# A minibinder and its interface with a Nitrospirota protein

The target is a gamma-butyrobetaine hydroxylase-like N-terminal domain-containing protein from Nitrospirota.

Target sequence: MKPVPKEVMPHGGNSVRILWQDEHESIYTNVYLRESCQCAECIHEWTGEKLIPPGKISPDVRPISVTSVGNYAVSIHFSDGHQTGVYSFDLLRKICPCSLCQAA

Starting binder sequence: GPRRRRIIIVFFYDANGNFMYIVFVLDEDIDNPDYEELYYMARVRARNAAEARRLIARILLQAQ

Co-folded model of the target and the binder:
């Protein structure tokens, strides 16, 4: 079954909270979310190597715009000018930092 | 066939600091899953999420 969010919301000034349709809750720091971007500017297409060192991403980064991409993904534009990030709902659920999701 | 509608609400602060929300509707035919997305981008002068939710509830009620 494909994961679907119910609600996505700013949390604590530096984070994003997702409540899922199955009532699971995910909380991502803005930096963690930005560092998880899978676009070609962030991840080497062939090797999977991260192309932007984590220290280059401002700790004040935050989402400033969200748009839909197809039926099961969103594009997130960030305050640092990064606009190429597409986050599928599957990706968002997979990268949930809680211990239950990380143990799976 | 029978339809299923799931509502996704996304809140964020835009580049100017305005509290914004978008409503996505994932509407599918259960027997033949095609998807339909509906979203609004609105500039809402809401003080907080509670005020925004009240406005969203009114919009969703009118869409019935």
């Amino acid at each position: 079954m494909k994961p679907v969010p119910k609600e996505v919301m700013p949390h604590g000034g530096n984070s994003v909270r997702i409540l899922w349709q199955d009532e699971h809750e995910s909380i991502y720091t803005n930096v963690y979310l930005r560092e998880s971007c899978q676009c070609a500017e962030c991840i080497h297409e062939w090797t999977g190597e991260k192309l932007i060192p984590p220290g280059k991403i401002s700790p004040d980064v935050r989402p400033i715009s969200v748009t839909s991409v197809g039926n099961y993904a969103v594009s997130i534009h960030f305050s640092d000018g990064h606009q190429t990030g597409v986050y599928s709902f599957d990706l968002l659920r997979k990268i949930c930092p809680c211990s239950l999701c990380q143990a799976a | 066939g029978p339809r299923r509608r799931r509502i996704i609400i996304v809140f964020f602060y835009d580049a100017n600091g305005n509290f914004m929300y978008i409503v996505f509707v994932l509407d599918e035919d259960i027997d033949n899953p095609d998807y339909e997305e509906l979203y609004y981008m609105a500039r809402v002068r809401a003080r907080n999420a509670a005020e925004a939710r009240r406005l969203i509830a009114r919009i969703l009620l009118q869409a019935q």

None of these binders was made or tested; their structures and binding effects are all predictions.

## The first strand and its neighbours

What happens if the starting binder, our incumbent, changes Asp14 to Val and Ala15 to Asp? These sit at the end of its first strand and in the following loop, without steady target contacts. The result is a large predicted loss, with no reliable binding arrangement. The contacts do not explain why.

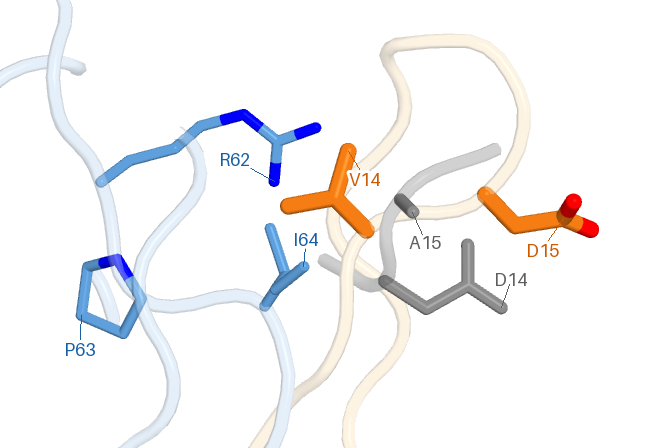
Asp14 to Val and Ala15 to Asp are overlaid on the incumbent's pose near target Arg62, Pro63 and Ile64, with old side chains gray, new ones orange and target residues blue. The close-ups each come from a single predicted structure, whose polar contacts are dashed; the description keeps to bonds found in a majority of the models.

What about Asp14 to Lys, with Glu37 to Asn in the third strand? Neither binder residue touches the target steadily. This mutant is predicted to be very harmful and cannot be placed with confidence. Removing two negative charges and adding a positive one might disturb the binder itself.

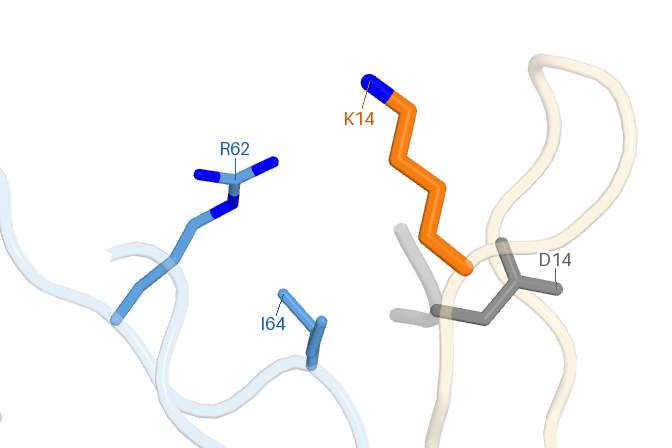
Asp14 to Lys is shown near target Arg62 and Ile64.

How do Phe11 to Leu and Leu26 to Trp fare? The binder's first-strand Phe11 rests against target Met9 and Pro10, and its second-strand Leu26 against target Asn71. The pair is expected to reduce affinity sharply, and no convincing complex emerges. A lost ring at one site or extra bulk at the other could be responsible.

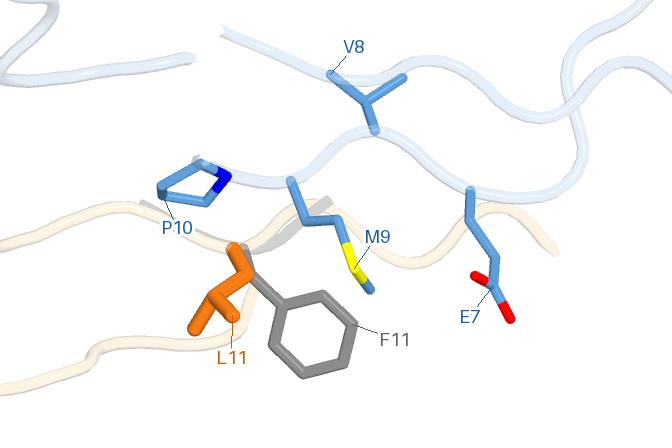
Phe11 to Leu is shown beside target Glu7, Val8, Met9 and Pro10.

And if Phe11 to Leu comes with Ile8 to Leu, at a first-strand position touching target Pro5? A large loss is again predicted, leaving the binding mode uncertain. Both substitutions remain hydrophobic, which suggests that shape matters along this strand.

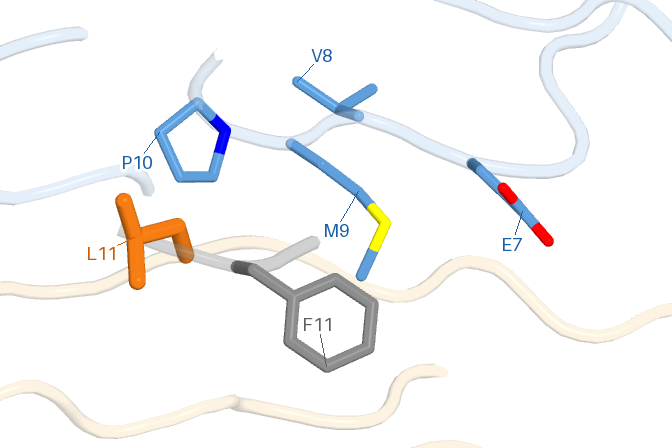
Phe11 to Leu appears with target Glu7 through Pro10.

What follows from shortening two binder side chains, Leu26 to Val and Glu37 to Asp? Only the leucine has a steady partner, target Asn71. The mutant is predicted to be strongly deleterious, with no dependable placement. Valine may not reach far enough, or aspartate may suit a strand poorly.

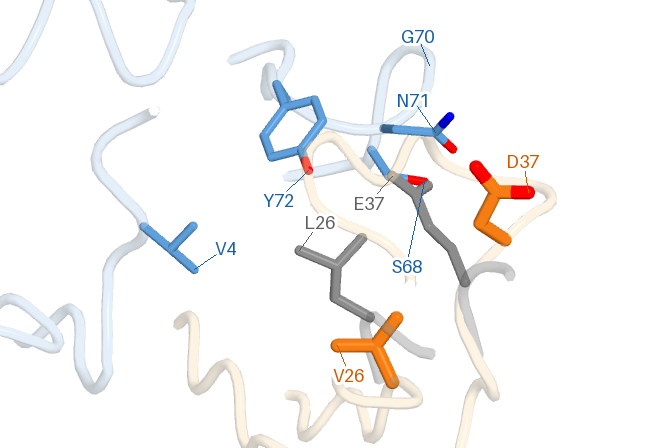
Leu26 to Val and Glu37 to Asp are overlaid on the incumbent's pose near target Val4, Asn71 and Tyr72.

How does the binder respond to Phe11 to Val and Phe24 to Ile? The first ring meets target Met9 and Pro10, while the other, on the second strand, covers target Thr67 and Ser68. Predicted affinity falls steeply, and the complex becomes uncertain. Both replacements generally favor strands, but they may offer too little packing surface.

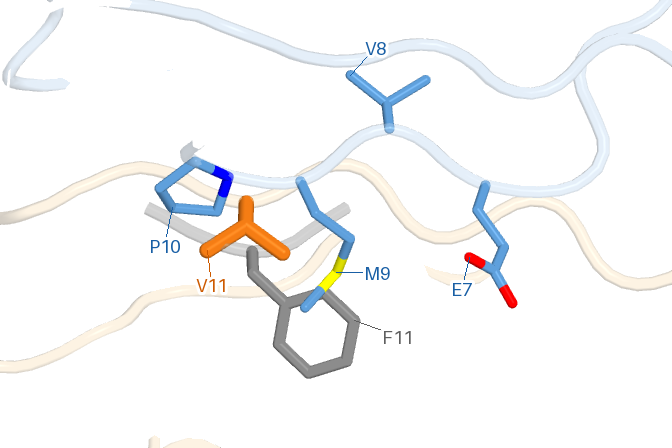
Phe11 to Val is shown with target Glu7 through Pro10.

What of Phe11 to Lys and Leu26 to Tyr, replacing the binder residues that meet target Met9, Pro10 and Asn71? This combination is predicted to be very harmful and yields no trustworthy arrangement. A charge may be unwelcome against methionine and proline, though the larger tyrosine could also contribute.

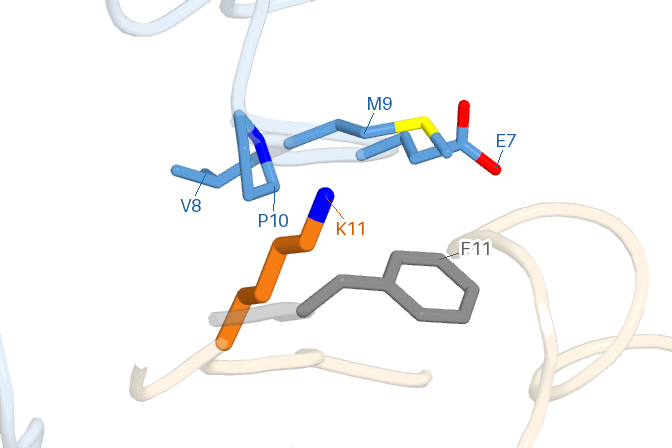
Phe11 to Lys is overlaid on the incumbent's pose beside target Met9 and Pro10.

## The second and third strands

What do Tyr39 to Leu and Met41 to Phe do? Both lie in the binder's third strand and lack steady target contacts. They bring a large predicted loss, with no settled binding mode. The contacts offer no explanation, although the binder's internal packing might suffer.

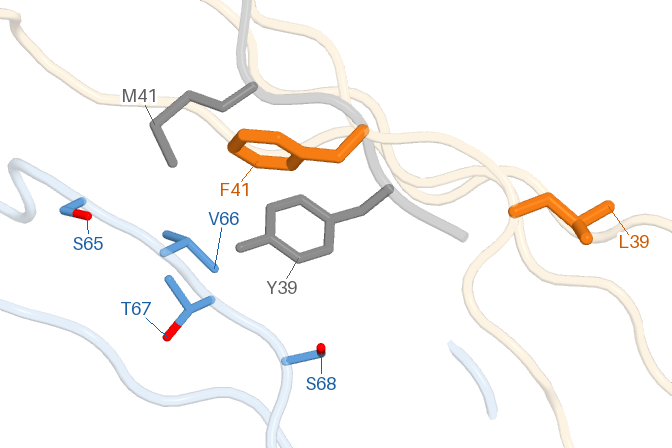
Tyr39 to Leu and Met41 to Phe are overlaid on the incumbent's pose near target Ser65 through Ser68.

How about a charge reversal in the second strand, Glu28 to Lys, together with Glu37 to Asp? Neither binder glutamate engages the target consistently. The mutant is expected to reduce affinity greatly, and its position on the target is unresolved. No lost contact of either glutamate accounts for this.

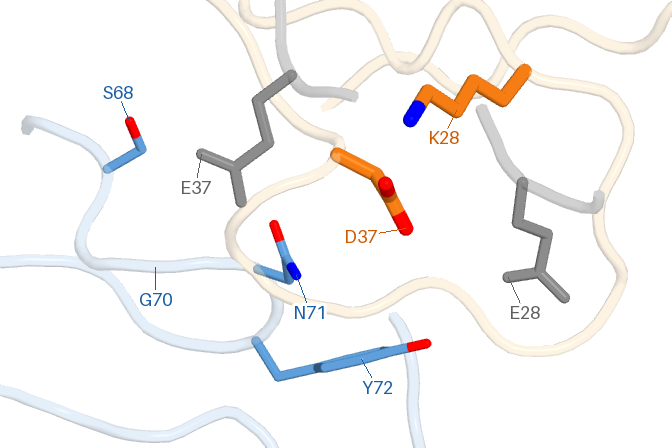
Glu28 to Lys and Glu37 to Asp are overlaid on the incumbent's pose near target Asn71 and Tyr72.

What would you expect from Leu26 to Met and Tyr35 to Leu? Binder Leu26 touches target Asn71, whereas the loop tyrosine has no regular partner. The predicted loss is large, with no credible complex. Flexible methionine may fit less well than leucine, but the loop mutation cannot be excluded.

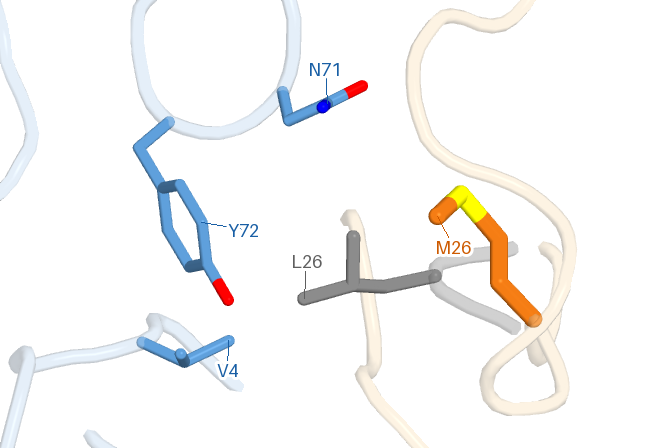
Leu26 to Met is overlaid on the incumbent's pose near target Val4, Asn71 and Tyr72.

Where does Ile22 to Tyr, paired with Glu37 to Asp, take us? The binder's second-strand Ile22 only grazes target Val66, and the glutamate has no steady contact. This mutant is predicted to be strongly deleterious and has no reliable placement. Tyrosine might crowd the site, yet Asp37 has now accompanied several large losses and is equally suspect.

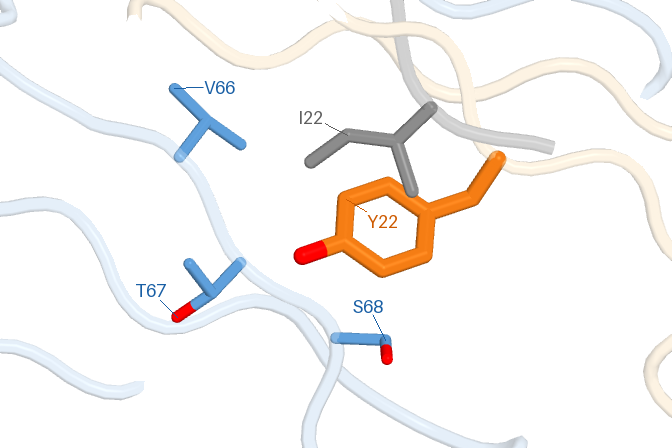
Ile22 to Tyr is shown with target Val66, Thr67 and Ser68.

What comes of Ile7 to Pro and Glu36 to Ala? The binder's first-strand Ile7 brushes target Pro5, Lys6 and Gln21, while its third-strand Glu36 has no steady partner. The pair is predicted to be beneficial and becomes the incumbent.

Pro7 keeps the same faint contacts. Ala36 lies against target Asn71 and Tyr72, with a backbone hydrogen bond to the asparagine. Elsewhere, binder Glu28 gains a hydrogen bond to target Tyr72, and binder Leu38 settles against target Ser68 and Asn71. A small, uncharged side chain may let this region approach the target loop, or proline may usefully restrict the backbone; their effects are not separated.

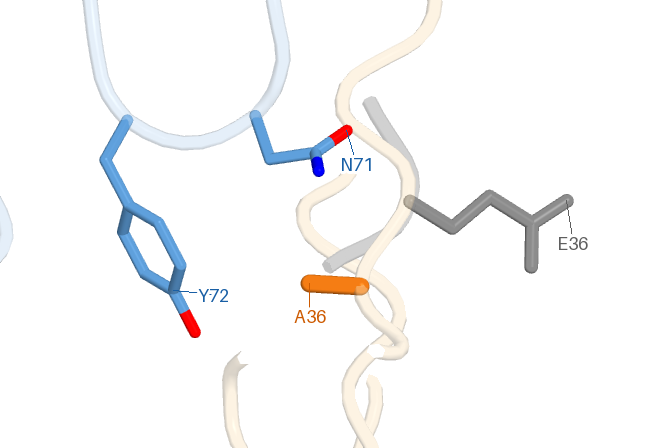
Glu36 to Ala is shown near target Asn71 and Tyr72, with the old binder laid onto the new pose.

On this background, what do Ile22 to Met and Glu37 to His offer? Binder Ile22 now rests on target Val66, and Glu37 skims target Asn71. The mutant is predicted to be neutral, so the incumbent stays.

Both new residues touch those same partners lightly. Binder Ile9 gains packing against target Met9, and Phe11 against target Val8 and Pro10. However, Phe11 loses a backbone hydrogen bond to target Val8, while binder Phe12 and Tyr13 lose their packing against target Ile64 and Pro10, respectively. These shifts may roughly cancel.

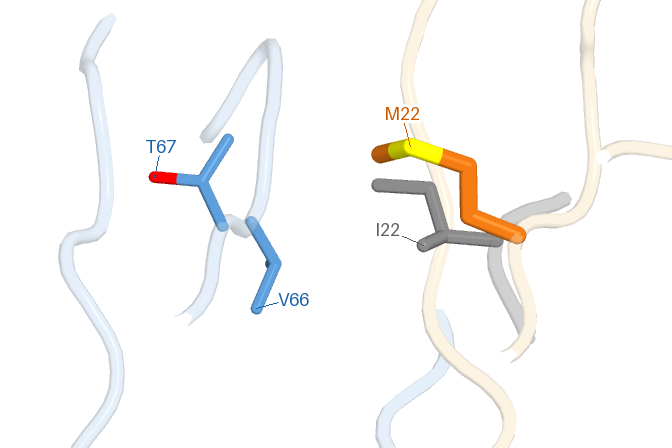
Ile22 to Met is shown beside target Val66 and Thr67.

## The loops and adjoining strands

What happens with Ile9 to Gln and Ala15 to Thr? The backbone of binder Ile9 hydrogen-bonds to that of target Lys6 and Val8, while Ala15 lightly meets target Arg62 and Ile64. A large loss is predicted, with no convincing complex. Glutamine has the same backbone groups but may hold a strand shape less readily than branched isoleucine; threonine could also disturb the loop.

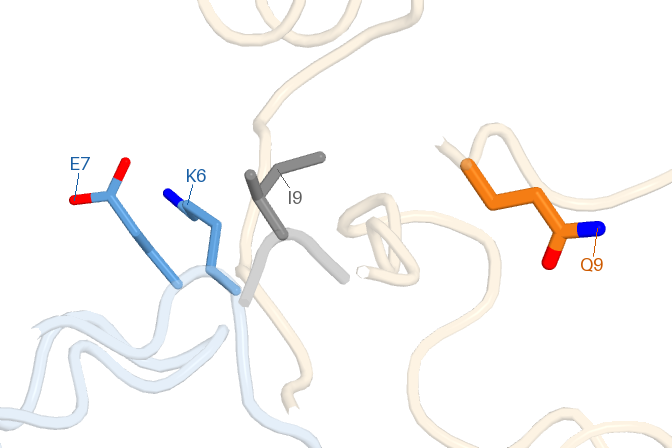
Ile9 to Gln is overlaid on the incumbent's pose near target Lys6 and Glu7.

How do Pro33 to Trp and Ala49 to Glu compare with the incumbent? The binder's loop proline leans on target Tyr72, and its helix alanine has no steady contact. Together they give a predicted gain and are carried forward. Trp33 lies against target Lys2, Glu49 just reaches target Met9, and binder Leu38 adds a backbone hydrogen bond to target Asn71. A broad ring can suit lysine's long hydrocarbon stem, but either mutation could supply the benefit.

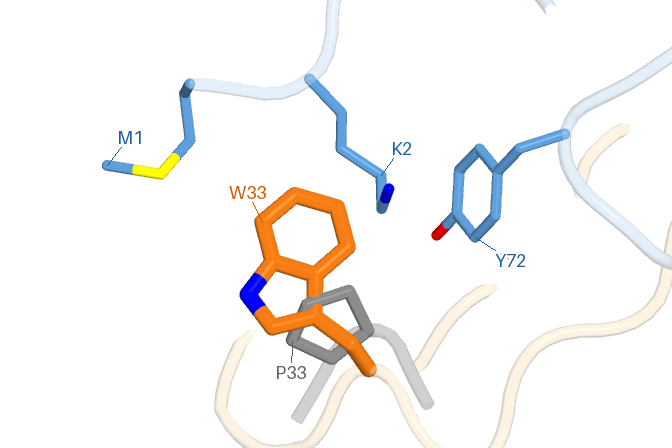
Pro33 to Trp is shown with target Met1, Lys2 and Tyr72.

What if the binder is trimmed by Ala15 to Gly and Glu37 to Ser? The alanine now sits against target Ile64, and the glutamate grazes target Asn71. The changes are predicted to be harmless, without displacing the incumbent. Gly15 only brushes target Arg62 and Ile64, Ser37 keeps the faint contact, and binder Leu38 loses its hydrogen bond to target Asn71. Apparently neither original side chain is essential here.

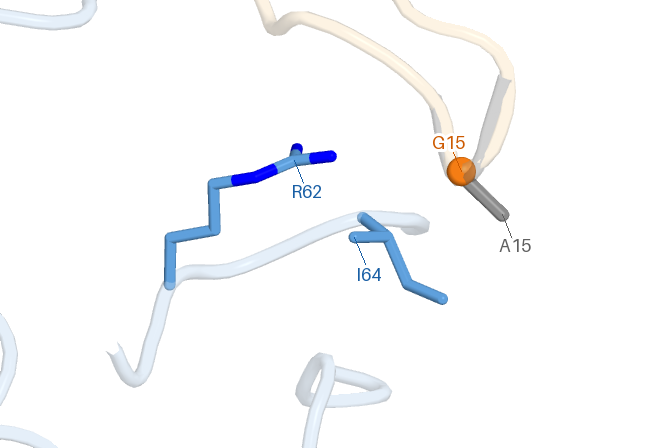
Ala15 to Gly is shown near target Arg62 and Ile64.

What should we expect of Phe11 to Ile and Glu28 to Arg? Binder Phe11 pairs its backbone with target Val8 and touches target Met9, while Glu28 hydrogen-bonds to target Tyr72. The mutant is predicted to be very harmful, and no dependable arrangement remains. Losing the ring, replacing a hydrogen-bond acceptor with a positive donor, or both could explain it.

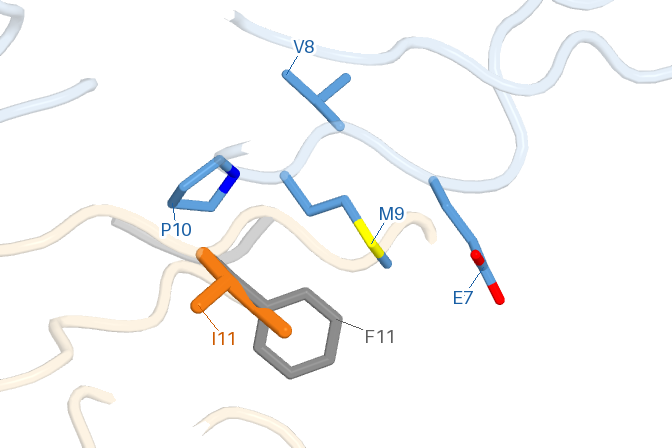
Phe11 to Ile is shown beside target Glu7 through Pro10.

What about returning Trp33 to Pro while changing Val44 to Gly? The binder's tryptophan contacts target Lys2, and its third-strand valine has no steady partner. This mutant is expected to enhance affinity and becomes the incumbent.

Pro33 now makes a backbone hydrogen bond to target Tyr72. Gly44 has no steady contact, and binder Arg43 loses hydrogen bonds to target Ser65 and the backbone of target Val66, so the contacts do not readily explain the gain. Since swaps in both directions at position 33 accompany predicted gains, the companion mutations may matter more.

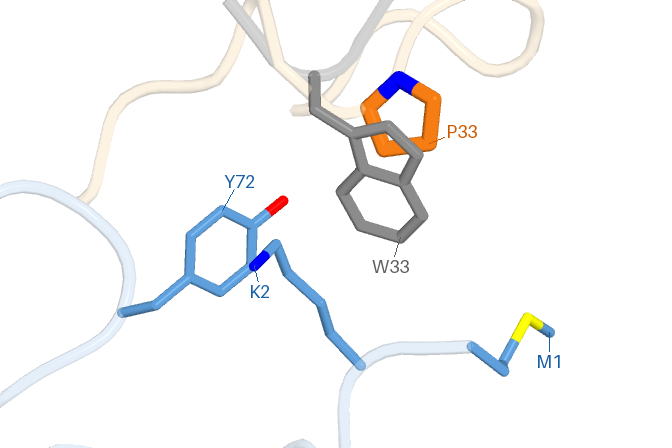
Trp33 to Pro is shown with target Met1, Lys2 and Tyr72.

How do Arg6 to Lys and Leu38 to Tyr play out? The binder's first-strand Arg6 rests on target Val4; its Leu38 meets target Ser68 and Asn71, with a backbone hydrogen bond to the latter. The pair is predicted to be deleterious and is not kept.

Lys6 contacts target Gln21 instead. Tyr38 retains the packing but hydrogen-bonds to the backbone of target Ala73, and binder Tyr40 loses its bond to the backbone of target Ser68. The larger ring may shift the third strand, though losing the valine contact could matter too.

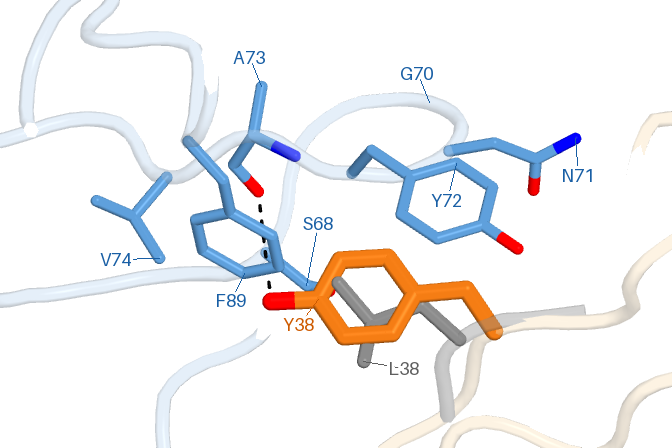
Leu38 to Tyr is shown with target Ser68, Asn71, Tyr72 and Ala73.

## The whole interface

The best design carries Ile7 to Pro, Glu36 to Ala, Val44 to Gly and Ala49 to Glu. It shows a large predicted gain over the start, with a confidently modelled interface.

Final binder sequence: GPRRRRPIIVFFYDANGNFMYIVFVLDEDIDNPDYAELYYMARGRARNEAEARRLIARILLQAQ

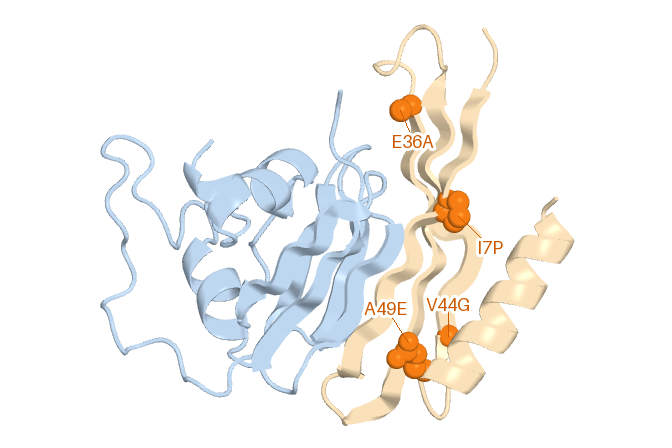
The final complex is shown with the target pale blue, the binder pale orange and side chains that differ from the start as orange spheres.

What, then, does this target want? The predictions favor a binder strand that pairs with target Lys6 and Val8 through the backbones of Ile9 and Phe11. Hydrophobic side chains surround that pairing: binder Ile8 meets target Val4, Pro5 and Phe89; Val10 meets target Val8 and Val66; and Phe11 meets target Met9. Binder Phe12, Ile22 and Phe24 cover target Ile64 through Ser68, and the positive binder Arg53 forms a salt bridge with target Glu7.

At the target's Asn71 and Tyr72 loop, the favored binder offers a small Ala36, leucines at 26 and 38, a hydrogen-bonding Glu28, and backbone hydrogen bonds from positions 33, 36 and 38.

The predictions argue against replacing binder Ile9, Phe11, Asp14 or Leu26, and against a positive charge at 28, aspartate at 37 or tyrosine at 38. Each warning rests on paired mutations, many made on a starting design that is also sensitive away from its contacts, so each marks a risk without isolating a cause.